Target, a RimJ/RimL family protein N-acetyltransferase from Crossiella: MSLPVLRTDRLVLRPLTAGDEERLVTAFAGEGLDGSPYTSVDLADPEALRALLTMNLVEQRTDGLGHCVFEVDGVAAGFGHLSAFRQFPPPFLSMGWAIGGGYRGKGLATEAVQALLQHAHDTVGAPAVWALIHPDNLPSKRVAERAGFVNVGWQEKLGQSVEVHVSLRPSRTQPRRLVRT

Starting minibinder: MNFTPKDEVELAKFKKLIKKNKEAYDEFVELLDEKLEIASKAPSPEEMMKMLMEGYREVRRKVLKKYL

Co-folded model of the target and the binder:
Amino acid sequence: MSLPVLRTDRLVLRPLTAGDEERLVTAFAGEGLDGSPYTSVDLADPEALRALLTMNLVEQRTDGLGHCVFEVDGVAAGFGHLSAFRQFPPPFLSMGWAIGGGYRGKGLATEAVQALLQHAHDTVGAPAVWALIHPDNLPSKRVAERAGFVNVGWQEKLGQSVEVHVSLRPSRTQPRRLVRT
Amino acid sequence: MNFTPKDEVELAKFKKLIKKNKEAYDEFVELLDEKLEIASKAPSPEEMMKMLMEGYREVRRKVLKKYL
């Protein structure tokens, strides 16, 4: 809802809107669950994906949070979200992401996640952003590590271990520029 | 290591407080930033997690005491 349009070198991340259900069903045709770090939804199943995206569309968000589509050259290639992290409550956020099979292996998911992290930390002001990732989801773990998440352990969820990854907001005393002597 | 909140009653009170009181929320985030800076310098991921959880709980308790 309140997630702004974010732009990167190759991507536009824009709020999820009506009609995106069908565009994303196309992007995920023939895909399994390996594009998403946390969902039990089969993203290659058109009815399951439509149901997920319909539920995401009706959710109301404030504070610059919500669901977005990752576009490459105007084509829906993936989606993601920032939301309240229910296991460690405010002001912590959680992030999820998924990229369609034709767009994998090009660093696009990492690029999208980096943009969402910058927005979460710099604009929303979240002190920490969490991602829960199944231990067998190697592509998502690589994306998280490349984007700057740190694996800090695991938790039990419905009889399954999930890895816990965190991104901490950069300290105001930890400059990114090397302007000192 | 289990990454689960320990005190559901205190957590429920805290969630209600920061939803209704912007000053309490802003102070919590500001104090939490100090704890996160310390945790970011931890020598290992295990120590980082410990520092994060200790810091979070300490600041939550302080804010609850001040504003409730």

All structures here are computer models, and the effects on binding are predicted from them rather than measured.

## Mutant 1

Q: What does F28N+E37D+S40D, all in helix 2, do to the starting binder?

A: It is expected to reduce affinity sharply. In the starting design, binder Phe28 rests on target Pro91, Glu37 meets target Ser171, and Ser40 grazes target Leu168. The mutant cannot be placed reliably, so its contacts are unknown. Losing an aromatic ring against proline is a plausible cost, but no substitution is tested alone.

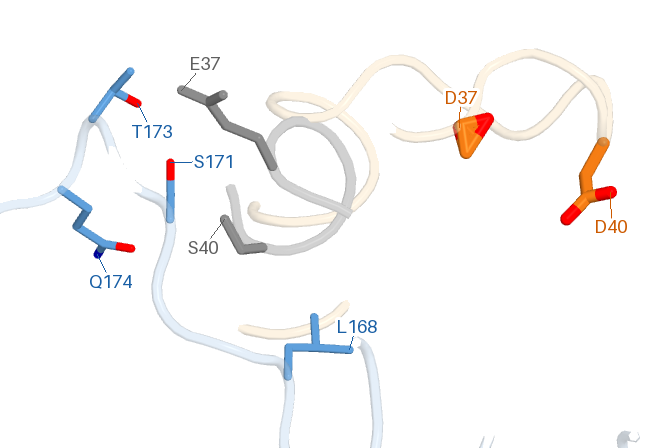
E37D and S40D, overlaid on the starting pose near target Leu168 and Ser171, with old side chains gray, new ones orange and target residues blue. Throughout, dashed lines are the polar contacts of just the one model drawn; some don't hold up in repeat predictions, and the text doesn't count them.

## Mutant 2

Q: How does K15G+E37I+L52R, with a substitution in each helix, compare with the start?

A: This combination is expected to hurt. Binder Lys15, Glu37 and Leu52 originally touch target Pro89, Ser171 and Leu168, respectively. Glycine removes a side chain and can loosen a helix, while arginine brings charge to a nonpolar contact. Either might matter, though the modelled complex is too uncertain to tell.

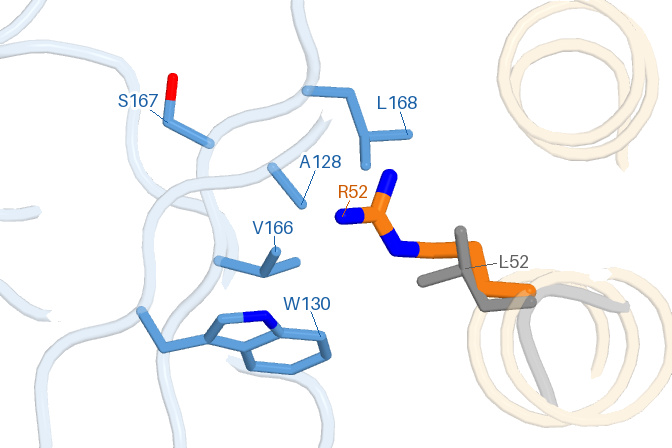
L52R, overlaid on the starting pose beside target Trp130, Val166 and Leu168.

## Mutant 3

Q: What about F14W+D33N+L52R, again spread over the three helices?

A: Lower affinity is expected. The binder's Phe14, which only brushes target Pro90, grows larger, and its Asp33 loses the charge that pairs with target Arg169 and Arg172. No dependable pose emerges. Sharing L52R with the previous mutant makes that substitution a suspect.

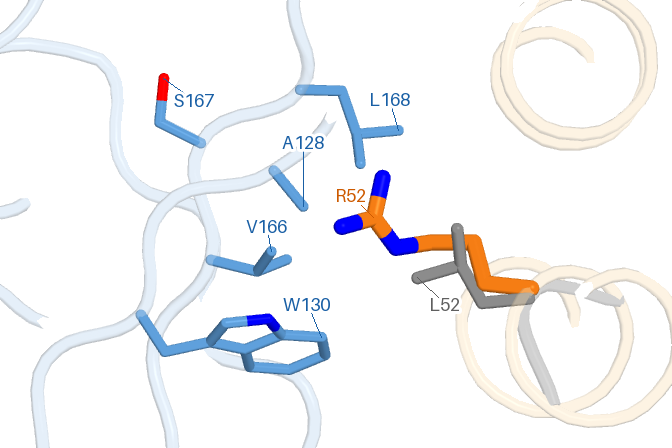
L52R on the starting pose, with target Ala128, Trp130 and Leu168 nearby.

## Mutant 4

Q: What does L52R do alone in helix 3?

A: It is expected to reduce affinity by itself. Binder Leu52 lies against target Leu168, and a long, charged side chain probably suits that hydrophobic surface poorly, although the arginine's contacts cannot be established. This substitution could account for the previous two results, leaving the effects of its companions open.

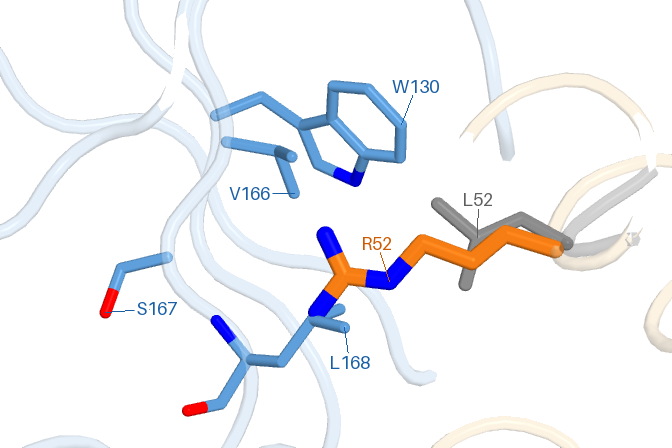
L52R, set into the starting pose among target Trp130, Val166, Ser167 and Leu168.

## Mutant 5

Q: How does the binder respond to S40M+Y56R, in helices 2 and 3?

A: The pair is expected to hurt binding. Binder Ser40 has only marginal contact with target Leu168, whereas Tyr56 sits against target Phe92. Trading that aromatic pairing for a charged group may be the cost, but there is no trustworthy model of the new contacts.

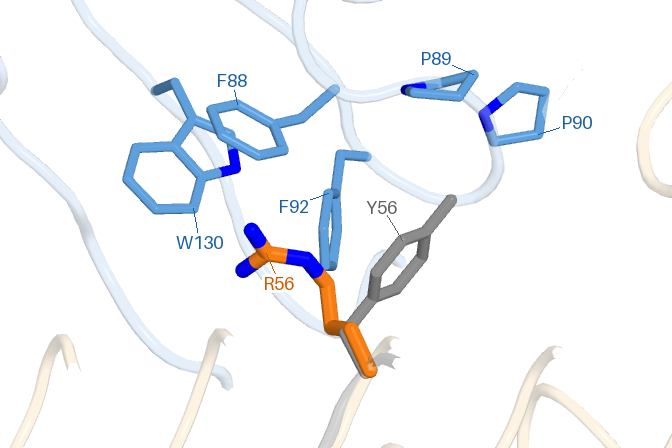
Y56R, superimposed on the starting pose near target Phe88, Phe92 and Trp130.

## Mutant 6

Q: What follows from the single substitution Y56T?

A: A large drop in affinity is expected, and the starting design remains the current lead. Threonine is probably too short to replace the binder's tyrosine against target Phe92, and its branched side chain is less comfortable in a helix. The pose is uncertain, but this result singles out Tyr56 as important.

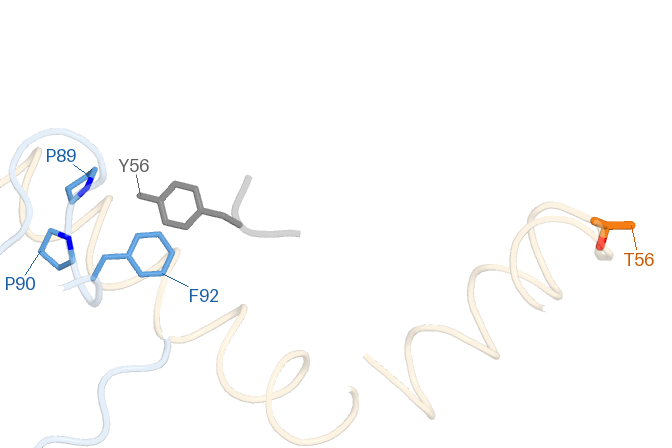
Y56T, overlaid on the starting pose beside target Pro89, Pro90 and Phe92.

## Mutant 7

Q: What happens with M1F+S40K+P45G, spanning the N-terminal loop and helices 2 and 3?

A: Together they are expected to enhance affinity greatly, and all three enter the current lead. Binder Met1 only skimmed target residues Val152 to Trp154, whereas Phe1 lies against target Phe88. Binder Lys40 reaches further than serine, running along target Leu168 and hydrogen bonding to Ser171 and the Arg169 backbone. Binder Gly45 gives up proline's contact with target Val150 and just grazes Asn151 and Val152.

The pose also shifts, bringing binder Met49 to target Val164 and letting binder Tyr56 hydrogen bond to the backbone of target Pro90. The credit belongs to the set.

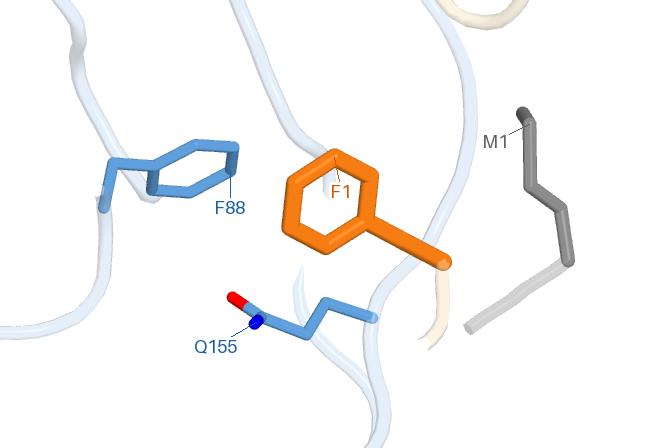
M1F near target Phe88 and Gln155, with the old binder laid onto the new pose.

## Mutant 8

Q: How does D33Y+K40Y, in helix 2, compare with the current lead?

A: It is expected to hurt. Binder Tyr33 touches target Pro127, Pro170 and Ser171 and hydrogen bonds to the Gly125 backbone, but the salt bridge to Arg169 is gone. Binder Tyr40 meets target Leu168 and Pro170 without lysine's hydrogen bonds, and binder Glu37 loses target Ser171. The added aromatic surface apparently fails to repay the lost polar interactions.

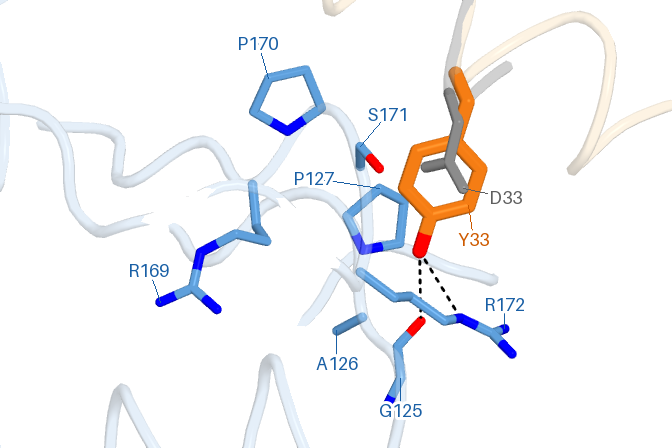
D33Y among target Gly125, Pro127, Arg169 and Pro170.

## Mutant 9

Q: Does Y25F, which removes a hydroxyl in helix 2, make a difference?

A: Affinity is expected to stay about the same, and the current lead keeps its tyrosine. Either ring rests on target Pro91, with phenylalanine also reaching target Arg180. The hydroxyl seems to contribute little in this setting.

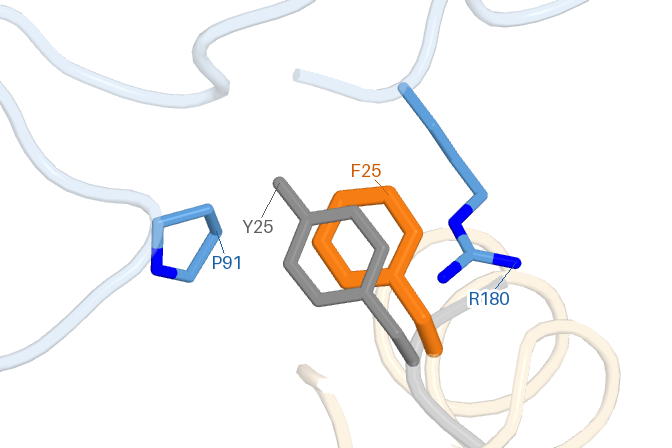
Y25F beside target Pro91 and Arg180.

## Mutant 10

Q: What is the effect of N2L+L32F, in the N-terminal loop and helix 2?

A: The pair is expected to help, and both are carried forward. Binder Asn2 had no lasting partner, while Leu2 reaches target Phe88. Binder Phe32 retains leucine's contacts with target Phe92 and Pro127, though not Pro91. Better hydrophobic cover of the target's aromatic rings is a reasonable explanation, with each substitution's share unknown.

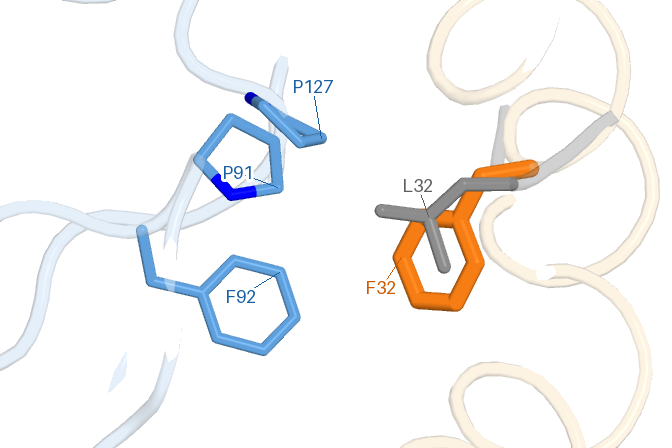
L32F next to target Pro91, Phe92 and Pro127.

## Mutant 11

Q: Where does L11F+G45A+M53V, in helices 1 and 3, leave the binder?

A: It is expected to reduce affinity substantially. Binder Phe11 meets target Pro89 as leucine did, Ala45 settles against target Val152, and neither Met53 nor Val53 holds a steady contact. Elsewhere, binder Phe1 gains target Gln155 and binder Lys15 loses target Pro90. These modest changes do not explain so large an effect.

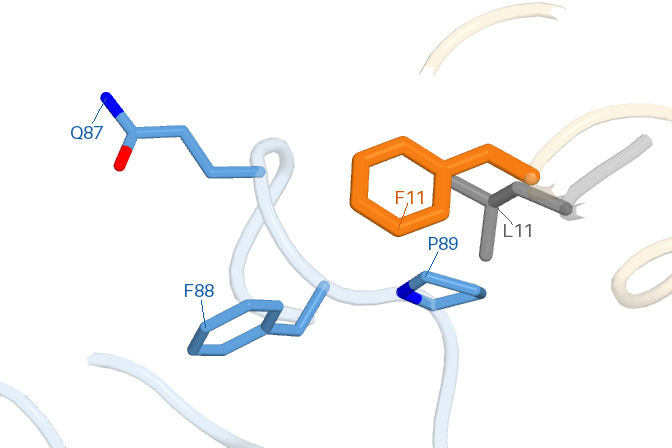
L11F alongside target Gln87, Phe88 and Pro89.

## Mutant 12

Q: How does F32N+M48L+Y56F, in helices 2 and 3, fare?

A: These substitutions are expected to hurt badly. Binder Asn32 scarcely reaches target Phe92 and Pro127, which phenylalanine covered. Binder Leu48 keeps target Val152 but lacks methionine's contacts with Val150 and Leu168. Binder Phe56 finds target Phe88, Phe92 and Trp130, yet has no hydroxyl for the Pro90 backbone. Any of these losses could contribute.

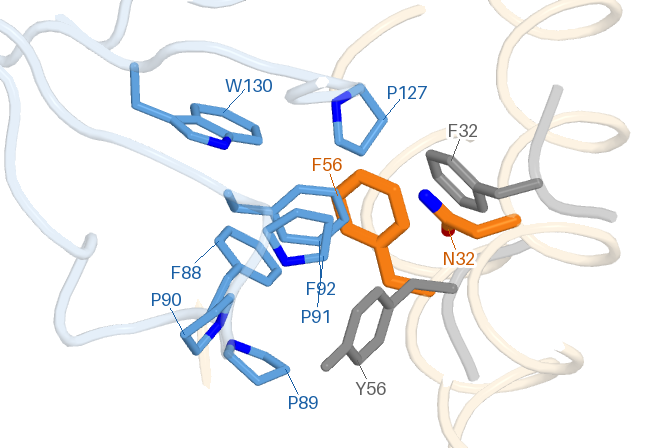
Y56F and F32N around target Phe88, Pro90, Phe92, Pro127 and Trp130.

## Mutant 13

Q: What does L36A, shortening a side chain in helix 2, do?

A: Enhanced affinity is expected, so Ala36 joins the current lead. It keeps leucine's contact with target Leu168 and releases Pro127. Binder Leu2, Phe14 and Ile18 gain contacts with target Gln155, Pro90 and Pro91, respectively, while binder Leu11 leaves target Pro89. Less bulk here may let the rest of the binder seat more closely.

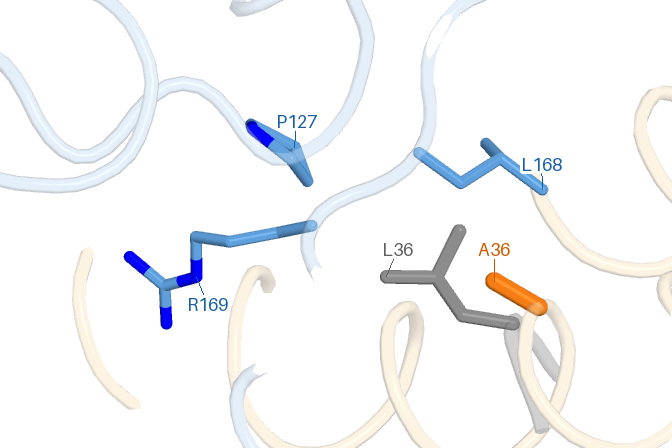
L36A near target Pro127, Leu168 and Arg169.

## Mutant 14

Q: What comes of K40R, exchanging positive side chains in helix 2?

A: Essentially no change in affinity is expected, and the binder retains Lys40. Both residues lie along target Leu168 and hydrogen bond to the Arg169 backbone, although binder Phe14 loses target Pro90 in the mutant. A long nonpolar stem ending in a charged hydrogen bond donor appears to serve in either form.

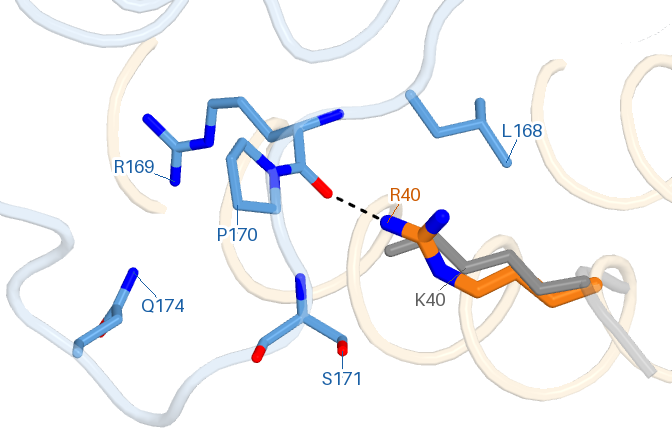
K40R beside target Leu168, Arg169 and Ser171.

## Mutant 15

Q: How does G45W, in helix 3, affect the current lead?

A: It is expected to reduce affinity. Where glycine lightly touched target Asn151 and Val152, tryptophan presses on Val152 and Gly153. Binder Phe3 gains target Phe92, but binder Met48 loses target Leu168, suggesting that the large ring displaces this end of the helix. A preference for glycine would also fit mutants 7 and 11, though neither isolates the position.

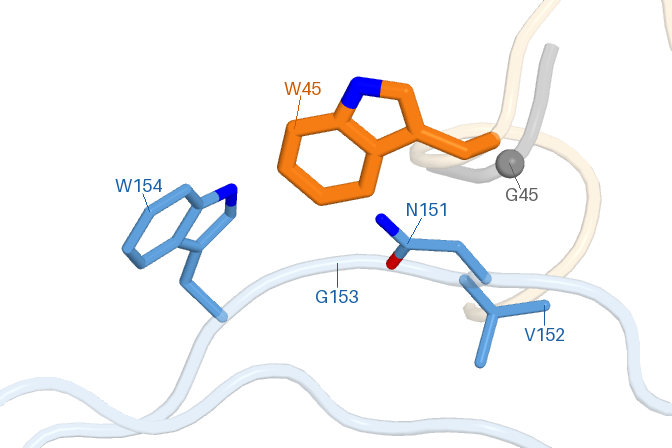
G45W against target Asn151, Val152, Gly153 and Trp154.

## Mutant 16

Q: What results from F28I+M49F+Y56R, in helices 2 and 3?

A: Affinity is expected to fall steeply. Binder Ile28 loses phenylalanine's hold on target Pro91, while Phe49 keeps methionine's target partners, Trp130, Val152 and Val164. Binder Arg56 still meets target Phe92, but leaves Pro89 and Pro90 and hydrogen bonds to the Gln87 backbone instead. Poorer cover of the target's proline loop is a likely cause, consistent with mutants 1, 5 and 6.

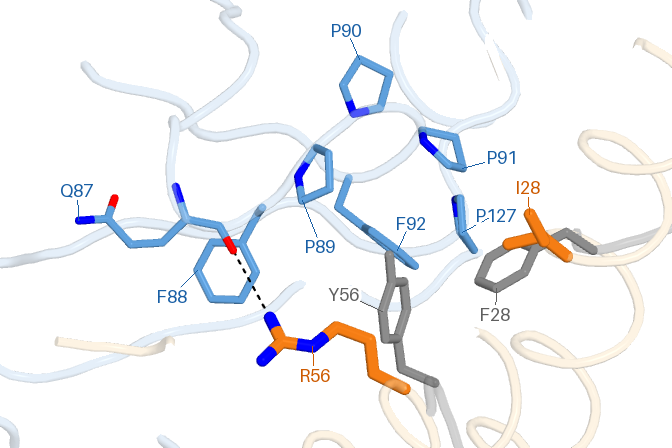
Y56R and F28I along the target loop from Gln87 to Phe92.

## Mutant 17

Q: What about L2N+F3Y+I18Q, in the N-terminal loop and helix 1?

A: This set is expected to hurt. Returning binder position 2 to asparagine gives up target Phe88, Gln155 and Val164. Binder Tyr3 hydrogen bonds to the backbone of target Gln87 but loses Phe88 and Pro89. Binder Gln18 merely brushes target Pro91, where isoleucine covered both Pro90 and Pro91. Each substitution adds polarity where nonpolar contact seems more useful.

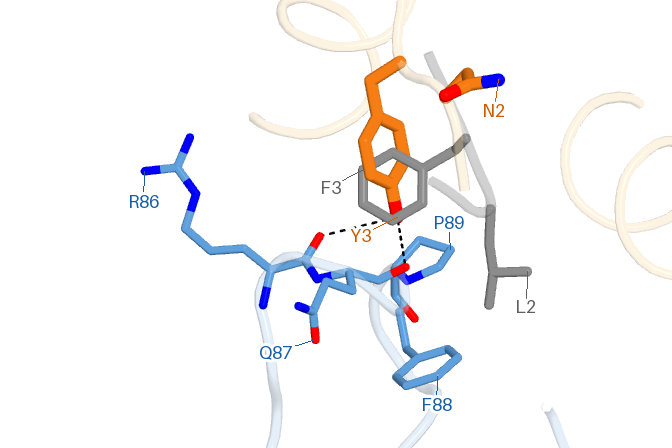
F3Y and L2N near target Gln87, Phe88 and Pro89, with the old binder laid onto the new pose.

## Mutant 18

Q: How does F28M+V29E, at neighbouring positions in helix 2, compare?

A: Reduced affinity is expected, so the current lead stands. Binder Met28 preserves the contact with target Pro91, but Glu29 makes only glancing contacts where valine sat against target Pro127, and forms no salt bridge with nearby Arg169. Contacts elsewhere are both gained and lost. Charge at a nonpolar spot may be the problem, as may the missing ring.

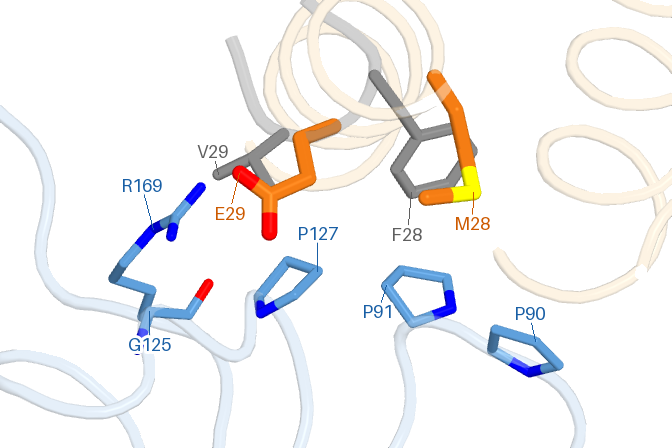
V29E and F28M near target Pro91, Gly125, Pro127 and Arg169.

## What the predictions favor

The best design is mutant 13, which carries M1F+N2L+L32F+L36A+S40K+P45G and is predicted to bind far better than the start: FLFTPKDEVELAKFKKLIKKNKEAYDEFVELFDEKAEIAKKAPSGEEMMKMLMEGYREVRRKVLKKYL

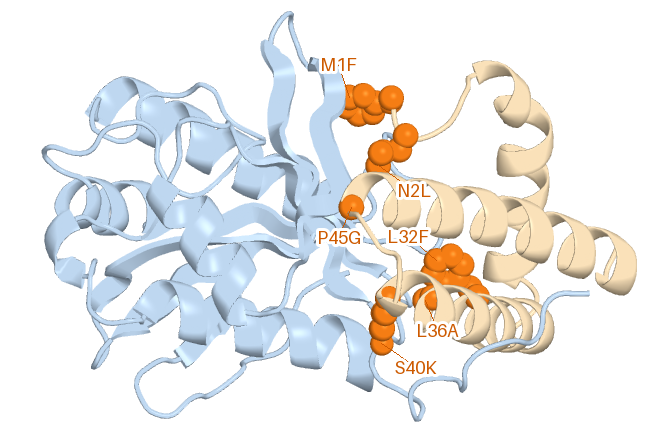
The whole final complex, with the target pale blue, the binder pale orange and side chains that differ from the start as orange spheres.

The predictions favor aromatic and other nonpolar cover for the target loop from Phe88 to Phe92. The binder's Phe1, Leu2 and Phe3 gather around target Gln87 and Phe88, its Phe14, Ile18, Tyr25 and Phe28 cover target Pro90 and Pro91, and its Val29 and Phe32 extend the patch to target Pro127. Binder Tyr56 supplies both a ring and a hydrogen bond to the target backbone, whereas position 25 accepts tyrosine or phenylalanine.

On the target's strands, Trp130, Val152, Val164 and Leu168 are met by the binder's flexible hydrophobic Met48, Met49 and Leu52. Near target Arg169, the models prefer binder Asp33 for a salt bridge and lysine or arginine at position 40 for a backbone hydrogen bond. Small residues are favored at binder positions 36 and 45.

Single substitutions in the binder argue against arginine at 52, threonine at 56 and tryptophan at 45. Combined substitutions suggest, less firmly, avoiding polar residues at 2, 18, 28, 29 and 32, and avoiding tyrosines in place of the charged residues at 33 and 40.